The site on this abasic site processing protein from Lactobacillales poses a problem of mixed chemistry. Hydrophobic side chains and strand backbone lie beside charged helices and loops, so an antibody has to cover greasy surface while accommodating nearby acids and bases. All structures and outcomes here come from computation, not measurement.

Target: MCGRYLYDKNEQILFDYYEEITSRGVDVSDLKDGTIYPSNQVVTLGANPEGKIVPGITRWGFTGFKPSQLMINARVETVREKKTFQGPFEDQRIVFPMSAFFEFSEDKEAYTFSDSGRVIYVGGFYRIYPDKKTGQKQAESIILTTEPDEVVRPIHNRMPLLIPQADIAKWILDDGFAFNYQKPTHQQLEPTKMS

Starting antibody Fv: VH: QVQLVQSGAEVRKPGASVTVSCKTSGYTFTSYLDVWVRQAPGQGLEWMGVIIPLNGKTYFAQKFKGRVTLTRDTSTSTVFMELSSLRSDDTAIYYCARKDLYVSSSGQGPYKEFWGQGTLVTVSS VL: DIVMTQSPLSLPVTPGEAASISCRSSQSVYHFWEGNVLDWYLQKPGQSPQLLIYLASNRATGVPHRFSGSGSGTEFTLKISRVEAEDVGVYYCMQSKSGKTFGQGTKVEIK

A model of the two together, with the target as the first chain:
Amino acid sequence: MCGRYLYDKNEQILFDYYEEITSRGVDVSDLKDGTIYPSNQVVTLGANPEGKIVPGITRWGFTGFKPSQLMINARVETVREKKTFQGPFEDQRIVFPMSAFFEFSEDKEAYTFSDSGRVIYVGGFYRIYPDKKTGQKQAESIILTTEPDEVVRPIHNRMPLLIPQADIAKWILDDGFAFNYQKPTHQQLEPTKMS
Amino acid sequence: QVQLVQSGAEVRKPGASVTVSCKTSGYTFTSYLDVWVRQAPGQGLEWMGVIIPLNGKTYFAQKFKGRVTLTRDTSTSTVFMELSSLRSDDTAIYYCARKDLYVSSSGQGPYKEFWGQGTLVTVSS
Amino acid sequence: DIVMTQSPLSLPVTPGEAASISCRSSQSVYHFWEGNVLDWYLQKPGQSPQLLIYLASNRATGVPHRFSGSGSGTEFTLKISRVEAEDVGVYYCMQSKSGKTFGQGTKVEIK
């Protein structure tokens, strides 16, 4: 399952999303870049109330029933069958822009997967939920996973649900597209073994 | 390029309905939002609603909910605004406008709105 | 609904002078996703409205740098550093936080 990714602001597009958020005067004190871990506040693209797709902040992970539980992934094949995920997936889809994602083999060896320096967009969804520490409502997010492609399969049995850049609007706004989209298309990932 | 051309002026009696069309060209119809605003004679602007041509979803100001309908025909790149149960205070110029669906931080899409020329609807007995 | 109150309602100016228009909302227009969702429009005589400023402080494409927006929460200001004859018209603020509401307008004209 995807539990770590890279948001490298040296990439102009990723820098621009980050800076657009900061230019709006929102609180960015906890917004992360570089290596991203569960529970971090992160850049995501989602629809505003008018349907305009804009960068925004979500905290990666749904708060579970127990205070220490954090649900960071959902399987796209069953997401509409899970009570906690169905509503957010159907109504509040987002994408996670990133430079690369990490997966770990059975032998605990780390690999990164990238797209020749192009931004990778991963499907997900969010909900508004009270922060257990402060009681204030915040956006919590989940990364969707799917069956691995031929590049990822030798390393791990799941991969992030990749959304082609041209399909981001359909993913977020078009239920017919999103509810039937279960496998990545048209991307050639490059694996790199970490030392 | 980018054009939003609205249908011509309309006169109606109270209780009738009116439809104003907004034919778009010069851009990919489903890549933007279509917004409706009206202005009564000598008055300020009043936001009415929005349609997302990509999926057909609509959102309306509470004042117009139940009386306004927005639809689109993707084959002709046209949005239709219908206002029903007309009253004399519905006399106004009705505008359609294109708003960006995406906020592009790399300068790839302009942060610019394009407006139709306006359509005068007169409601009188 | 969030009520938007503009001040002044009429603003006669001499070309070359600075102008300032206030907009106050009855509730904060801060949206958790987008920040301060407050836009400024100009409607020149006989024309459709045009967007000047979006999200409180960002100039729309093609808007001259003499226009600037500022503010947060419930109080916002549009400034024109040096008014030109072409700046005549009615200026509106609009909030998009909850519903969509315009202010009543500020008429700027040459005295």

Numbering runs sequentially along each chain. Antibody residues are marked heavy or light; all others belong to the target.

## Round 1: CDR-H3 and CDR-L1

What happens with heavy S105R + heavy S106T + light G35V?

Result: The variant scores far below the starting design. The original residues only graze the target: heavy Ser105 at Glu20, heavy Ser106 at Asp16, and light Gly35 at Arg24 and Val26. Larger side chains may crowd these edges, but the variant has no reliable pose to check.

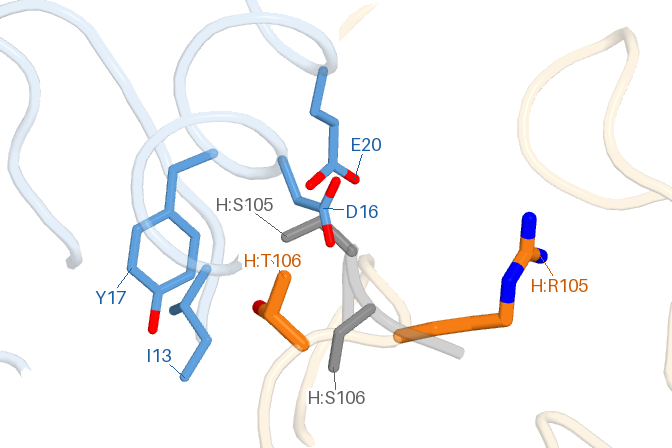
Heavy S105R + S106T near target Asp16 and Glu20, with old side chains gray, new ones orange and target residues blue. Each close-up shows one of several predicted models, with close polar atoms joined by dashes; a bond that most other predictions lack is treated as absent in the text.

## Round 2: CDR-H2

How does heavy L54A fare?

Result: It is less likely to bind, by the model. Heavy Leu54 rests against Ala169, Lys170 and Leu173. Alanine probably covers too little of this largely nonpolar patch, though its placement is uncertain.

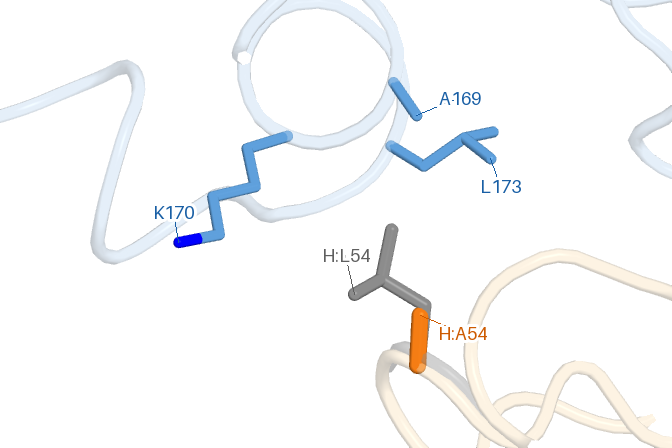
Heavy L54A, laid onto the earlier pose, beside target Ala169, Lys170 and Leu173.

## Round 3: CDR-L1

What does light N36V do?

Result: It is inferior by the score. Light Asn36 brushes Arg24, and valine gives up an amide capable of hydrogen bonding. That may matter, but no dependable pose emerges to confirm it.

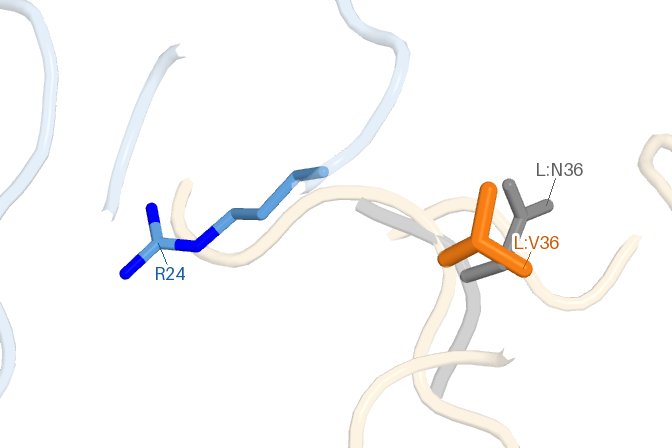
Light N36V beside target Arg24.

## Round 4: CDR-H3

What comes of heavy V103T?

Result: The variant scores above the starting design and becomes the working design. Heavy Val103 lies against Glu20, Lys52 and Val54. Threonine, similar in shape, still meets Glu20 and Val54 and hydrogen-bonds to Glu20, as heavy Ser105 now does too. Giving that carboxylate polar partners plausibly outweighs losing the Lys52 contact and a backbone bond to Ile53.

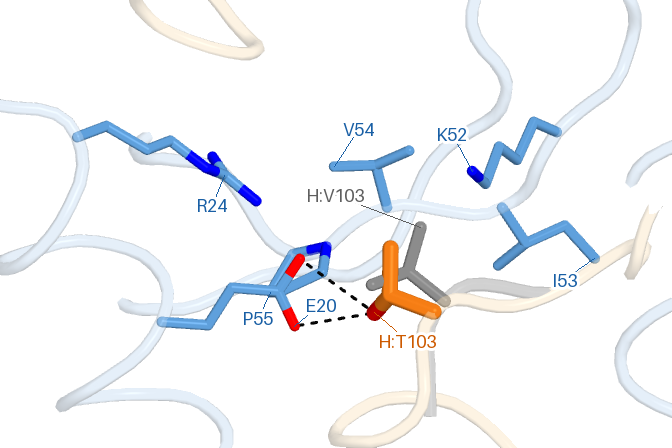
Heavy V103T among target Glu20, Lys52, Ile53 and Val54.

## Round 5: CDR-H3

How does the loop take heavy L101R + Y102L + S105L?

Result: The combination is inferior to the working design by the score. Heavy Leu101 touches Ile53 and Leu173, heavy Tyr102 hydrogen-bonds to the Ala169 backbone, and heavy Ser105 bonds to Glu20. The mutations bring charge to a greasy spot and remove bonding hydroxyls. Any could be responsible, and the new pose is unresolved.

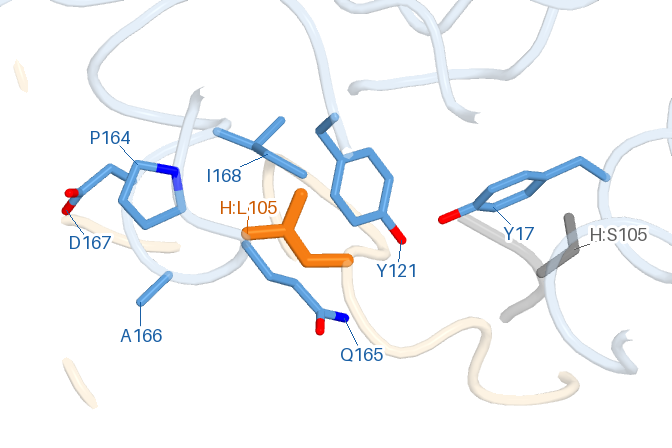
Heavy S105L, laid onto the earlier pose, near target Tyr17, Gln165 and Ile168.

## Round 6: CDR-L1

What about light F32R + G35A + N36F?

Result: By the model, this variant is much less likely to bind. In the working design, light Phe32 leans on Ile128, light Gly35 skims Arg24 and Val26, and light Asn36 hydrogen-bonds to the Arg24 backbone. Arginine seems a poor partner for isoleucine, and phenylalanine lacks asparagine's amide. No trustworthy pose separates these effects.

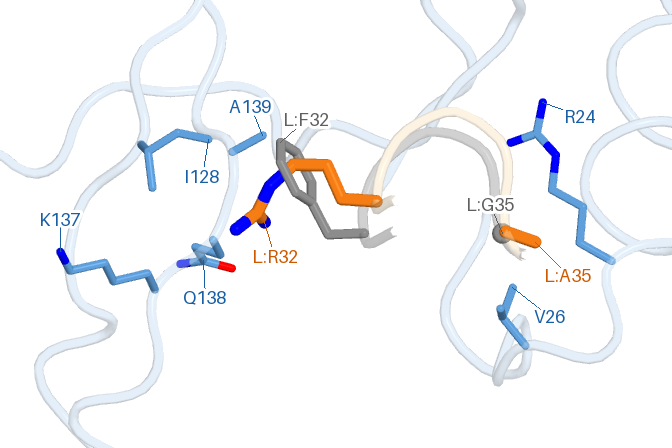
Light F32R + G35A near target Arg24, Val26 and Ile128.

## Round 7: CDR-H2, CDR-H3 and CDR-L2

Where does heavy L54F + heavy Y111F + light N58T land?

Result: It scores below the working design. Heavy Phe54 keeps leucine's partners and reaches Asp174, while light Thr58 newly grazes Ser23. However, heavy Phe111 lacks the hydroxyl that bonded to Lys52, and heavy Leu101 loses side-chain contact with Ile53 and Leu173. Those losses may outweigh the added coverage.

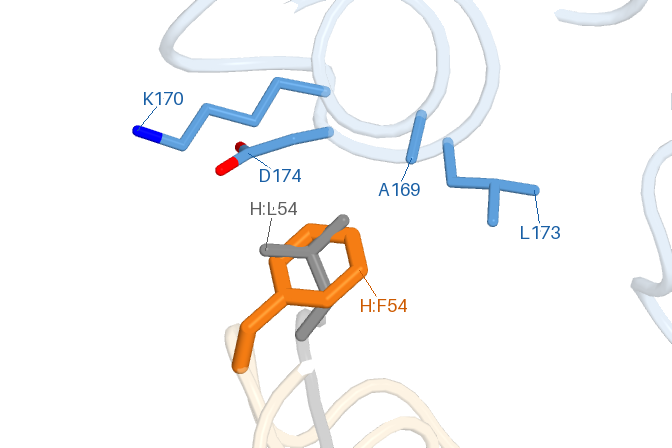
Heavy L54F beside target Ala169, Lys170, Leu173 and Asp174.

## Round 8: CDR-L1

What does light G35V do alone?

Result: The score rates it inferior. Valine presses against Arg24 and Val26, which glycine only skims, so more contact is no guarantee of a better prediction. The loop may need glycine's backbone freedom; heavy Lys99 also ends up near the like-charged Lys52.

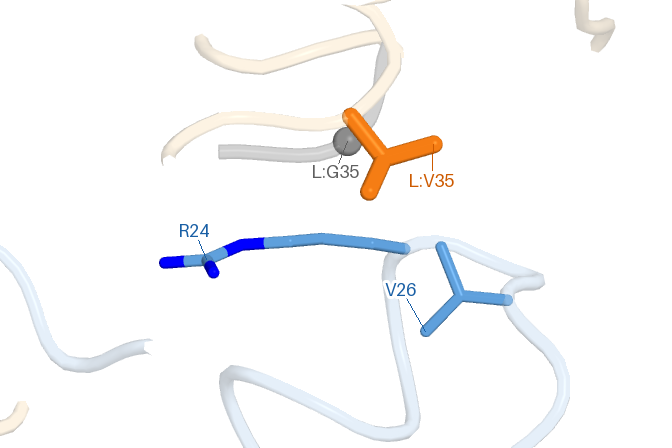
Light G35V beside target Arg24 and Val26.

## Round 9: CDR-L3

How does light K100R compare?

Result: It is more likely to bind, by the model, and is carried forward. Lysine and arginine both lie against Glu50 and form a salt bridge with it. Arginine's broad guanidinium group may hold the carboxylate better, although the contacts themselves show no difference.

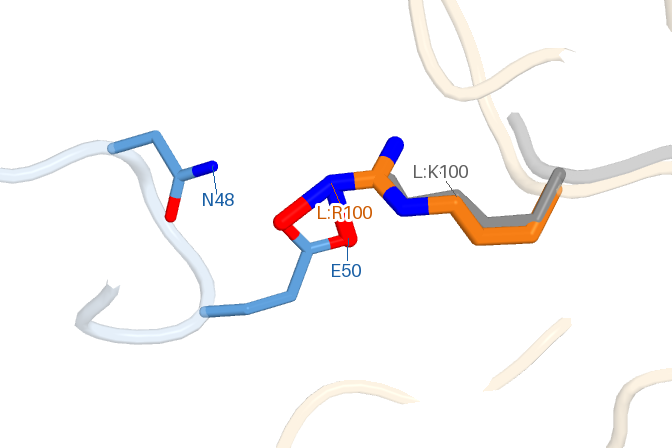
Light K100R near target Asn48 and Glu50.

## Round 10: CDR-H3, CDR-L1 and CDR-L2

What follows from heavy G107L + light W33F + light N58K?

Result: The set scores below the working design. Heavy Leu107 reaches Tyr17 and Gln165, where glycine had no steady contact, and light Lys58 skims Glu20 and Ser23. Light Phe33 shifts toward Thr44, Leu45 and Ile94, losing tryptophan's contact with Pro55 and Tyr126 and its bonds to Arg24 and Val54. Heavy-chain contacts with Glu50 also thin out, so the cause is unclear.

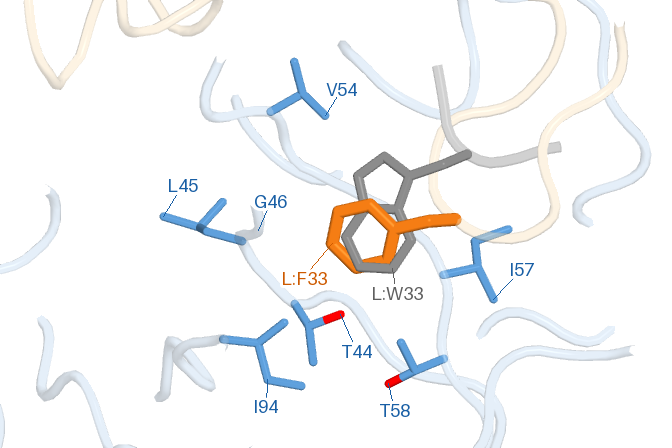
Light W33F among target Thr44, Leu45, Val54, Ile57 and Ile94.

## Round 11: CDR-H3, CDR-L2 and CDR-L3

How does heavy L101Y + light N58D + light R100N perform?

Result: The model makes it less likely to bind. Heavy Tyr101 keeps the backbone bond to Ile53 and adds contact with Ala169, while light Asp58 loses a faint touch on Ser23. Light Asn100 reduces the Glu50 salt bridge to a hydrogen bond, a plausible cost that this combination cannot isolate.

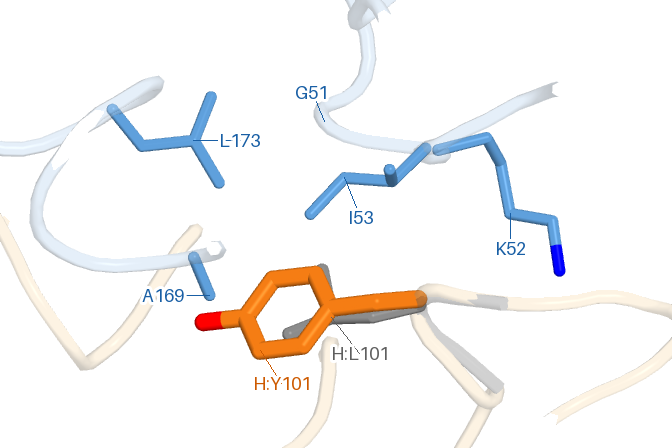
Heavy L101Y near target Ile53, Ala169 and Leu173.

## Round 12: CDR-L2

What is the effect of light A56V?

Result: It scores about level with the working design, which stays in place. Neither side chain makes steady contact with the target, so the extra carbons presumably have nothing to engage.

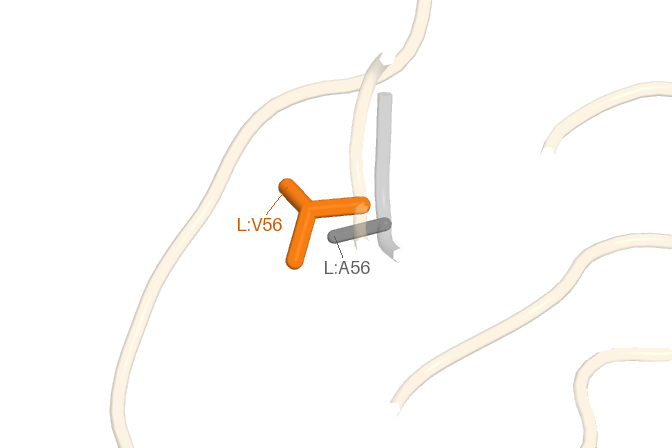
Light A56V, with no target residue close enough to draw.

## Round 13: CDR-H1, CDR-H2 and CDR-L1

What happens with heavy L33V + heavy L54D + light Y30N?

Result: This variant is far inferior by the score. Heavy Leu33 covers Glu50, Gly51 and Lys52, heavy Leu54 covers Ala169, Lys170 and Leu173, and light Tyr30 meets Val26. Shorter or more polar replacements probably strip away nonpolar contact, though the model cannot place the variant with confidence.

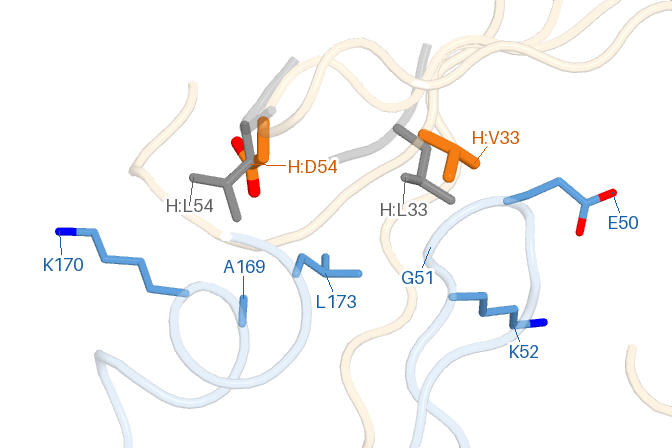
Heavy L33V + L54D, laid onto the earlier pose, near target Glu50, Lys52, Ala169 and Leu173.

## Round 14: CDR-L1

How does light W33F fare by itself?

Result: It falls far below the working design in score. Light Trp33 spans Gly46, Val54, Pro55, Gly56, Thr58 and Tyr126, and hydrogen-bonds to the Val54 backbone. Phenylalanine gains Leu45 but loses that bond, along with Pro55, Thr58 and Tyr126. With the other loops unchanged, the smaller ring appears to fill this surface poorly.

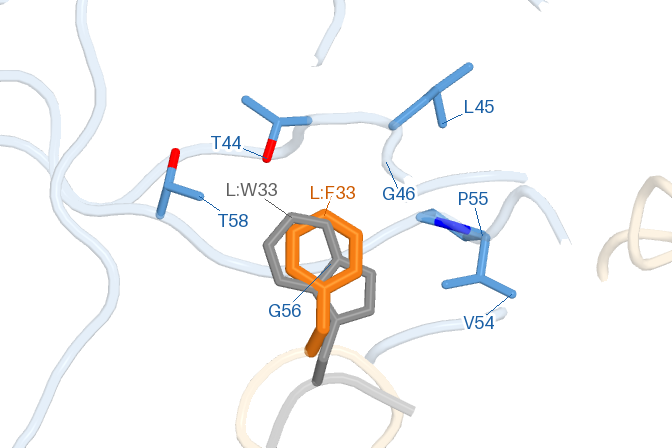
Light W33F beside target Leu45, Gly46, Val54 and Gly56.

## Round 15: CDR-H3 and CDR-L1

What about heavy D100P + heavy G107L + light W33F?

Result: The combination is superior by the score and becomes the working design. Light Phe33 still covers less than tryptophan, but heavy Leu107 reaches Tyr17 and Gln165, and heavy Ser104 now meets Tyr17 and bonds to Glu20. Heavy Pro100, like the aspartate before it, only brushes Lys52; it may help by stiffening the loop. Together the heavy mutations more than offset light W33F, though neither can be credited alone.

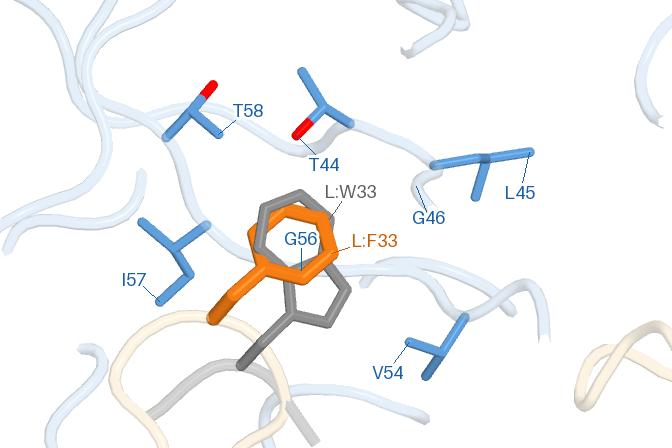
Light W33F among target Gly46, Gly56 and Thr58.

## Round 16: CDR-H3

What does heavy K99L do?

Result: By the model it is more likely to bind, and it is kept. Heavy Lys99 formed a salt bridge with Glu50 at the start, but now sits near Lys52. Leucine just grazes Lys52 and probably relieves the repulsion. Heavy Tyr111 regains a hydrogen bond to Lys52, and heavy Ser106 bonds to Asp16.

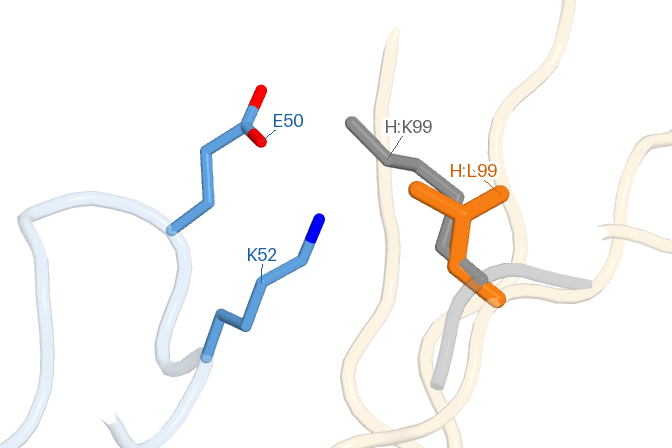
Heavy K99L near target Glu50 and Lys52.

## Round 17: CDR-H3

How does heavy Y102L fare alone?

Result: It scores below the working design. Heavy Tyr102 contacts Ile53, Ile168 and Ala169 and hydrogen-bonds to the Ala169 backbone. Leucine keeps only Ile53, suggesting that this position needs tyrosine's reach, its hydroxyl or both.

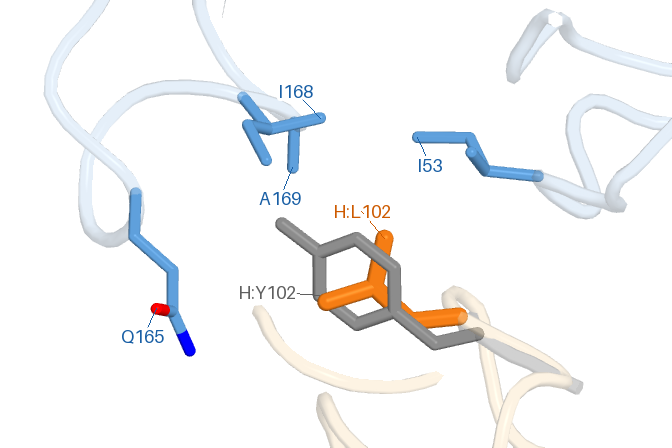
Heavy Y102L near target Ile53, Ile168 and Ala169.

## The final design

The best design comes from round 16 and carries heavy K99L + D100P + V103T + G107L with light W33F + K100R. It scores far above the start, with a confidently predicted interface.

Final sequence: VH: QVQLVQSGAEVRKPGASVTVSCKTSGYTFTSYLDVWVRQAPGQGLEWMGVIIPLNGKTYFAQKFKGRVTLTRDTSTSTVFMELSSLRSDDTAIYYCARLPLYTSSSLQGPYKEFWGQGTLVTVSS VL: DIVMTQSPLSLPVTPGEAASISCRSSQSVYHFFEGNVLDWYLQKPGQSPQLLIYLASNRATGVPHRFSGSGSGTEFTLKISRVEAEDVGVYYCMQSKSGRTFGQGTKVEIK

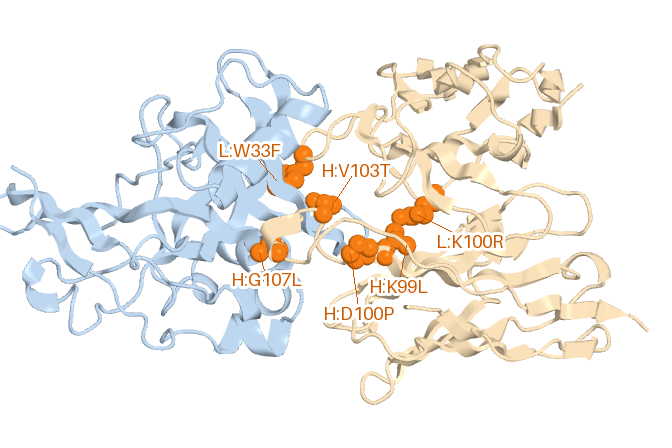
The final complex, with the target pale blue, the antibody pale orange and changed side chains as orange spheres.

## What this target wants

The predictions favor a CDR-H3 that bonds to the Ile53 backbone through heavy Leu101 and Thr103, with heavy Tyr102 reaching across to Ala169. They favor small hydroxyl side chains facing Glu20 and Asp16, supplied by heavy Thr103, Ser104 and Ser106. Light Arg100 suits Glu50, while heavy position 99, beside Lys52, does better uncharged.

Nonpolar coverage comes from heavy Leu54 at Ala169 and Leu173, heavy Leu107 at Tyr17, and the rings of light Phe32 and Phe33 on the strands. Light position 33 favors tryptophan over phenylalanine as a lone change; the smaller ring comes out ahead only alongside heavy Pro100 and Leu107.

The predictions argue against shrinking heavy Leu54, trading heavy Tyr102 for leucine, or putting valine in place of light Gly35 or Asn36.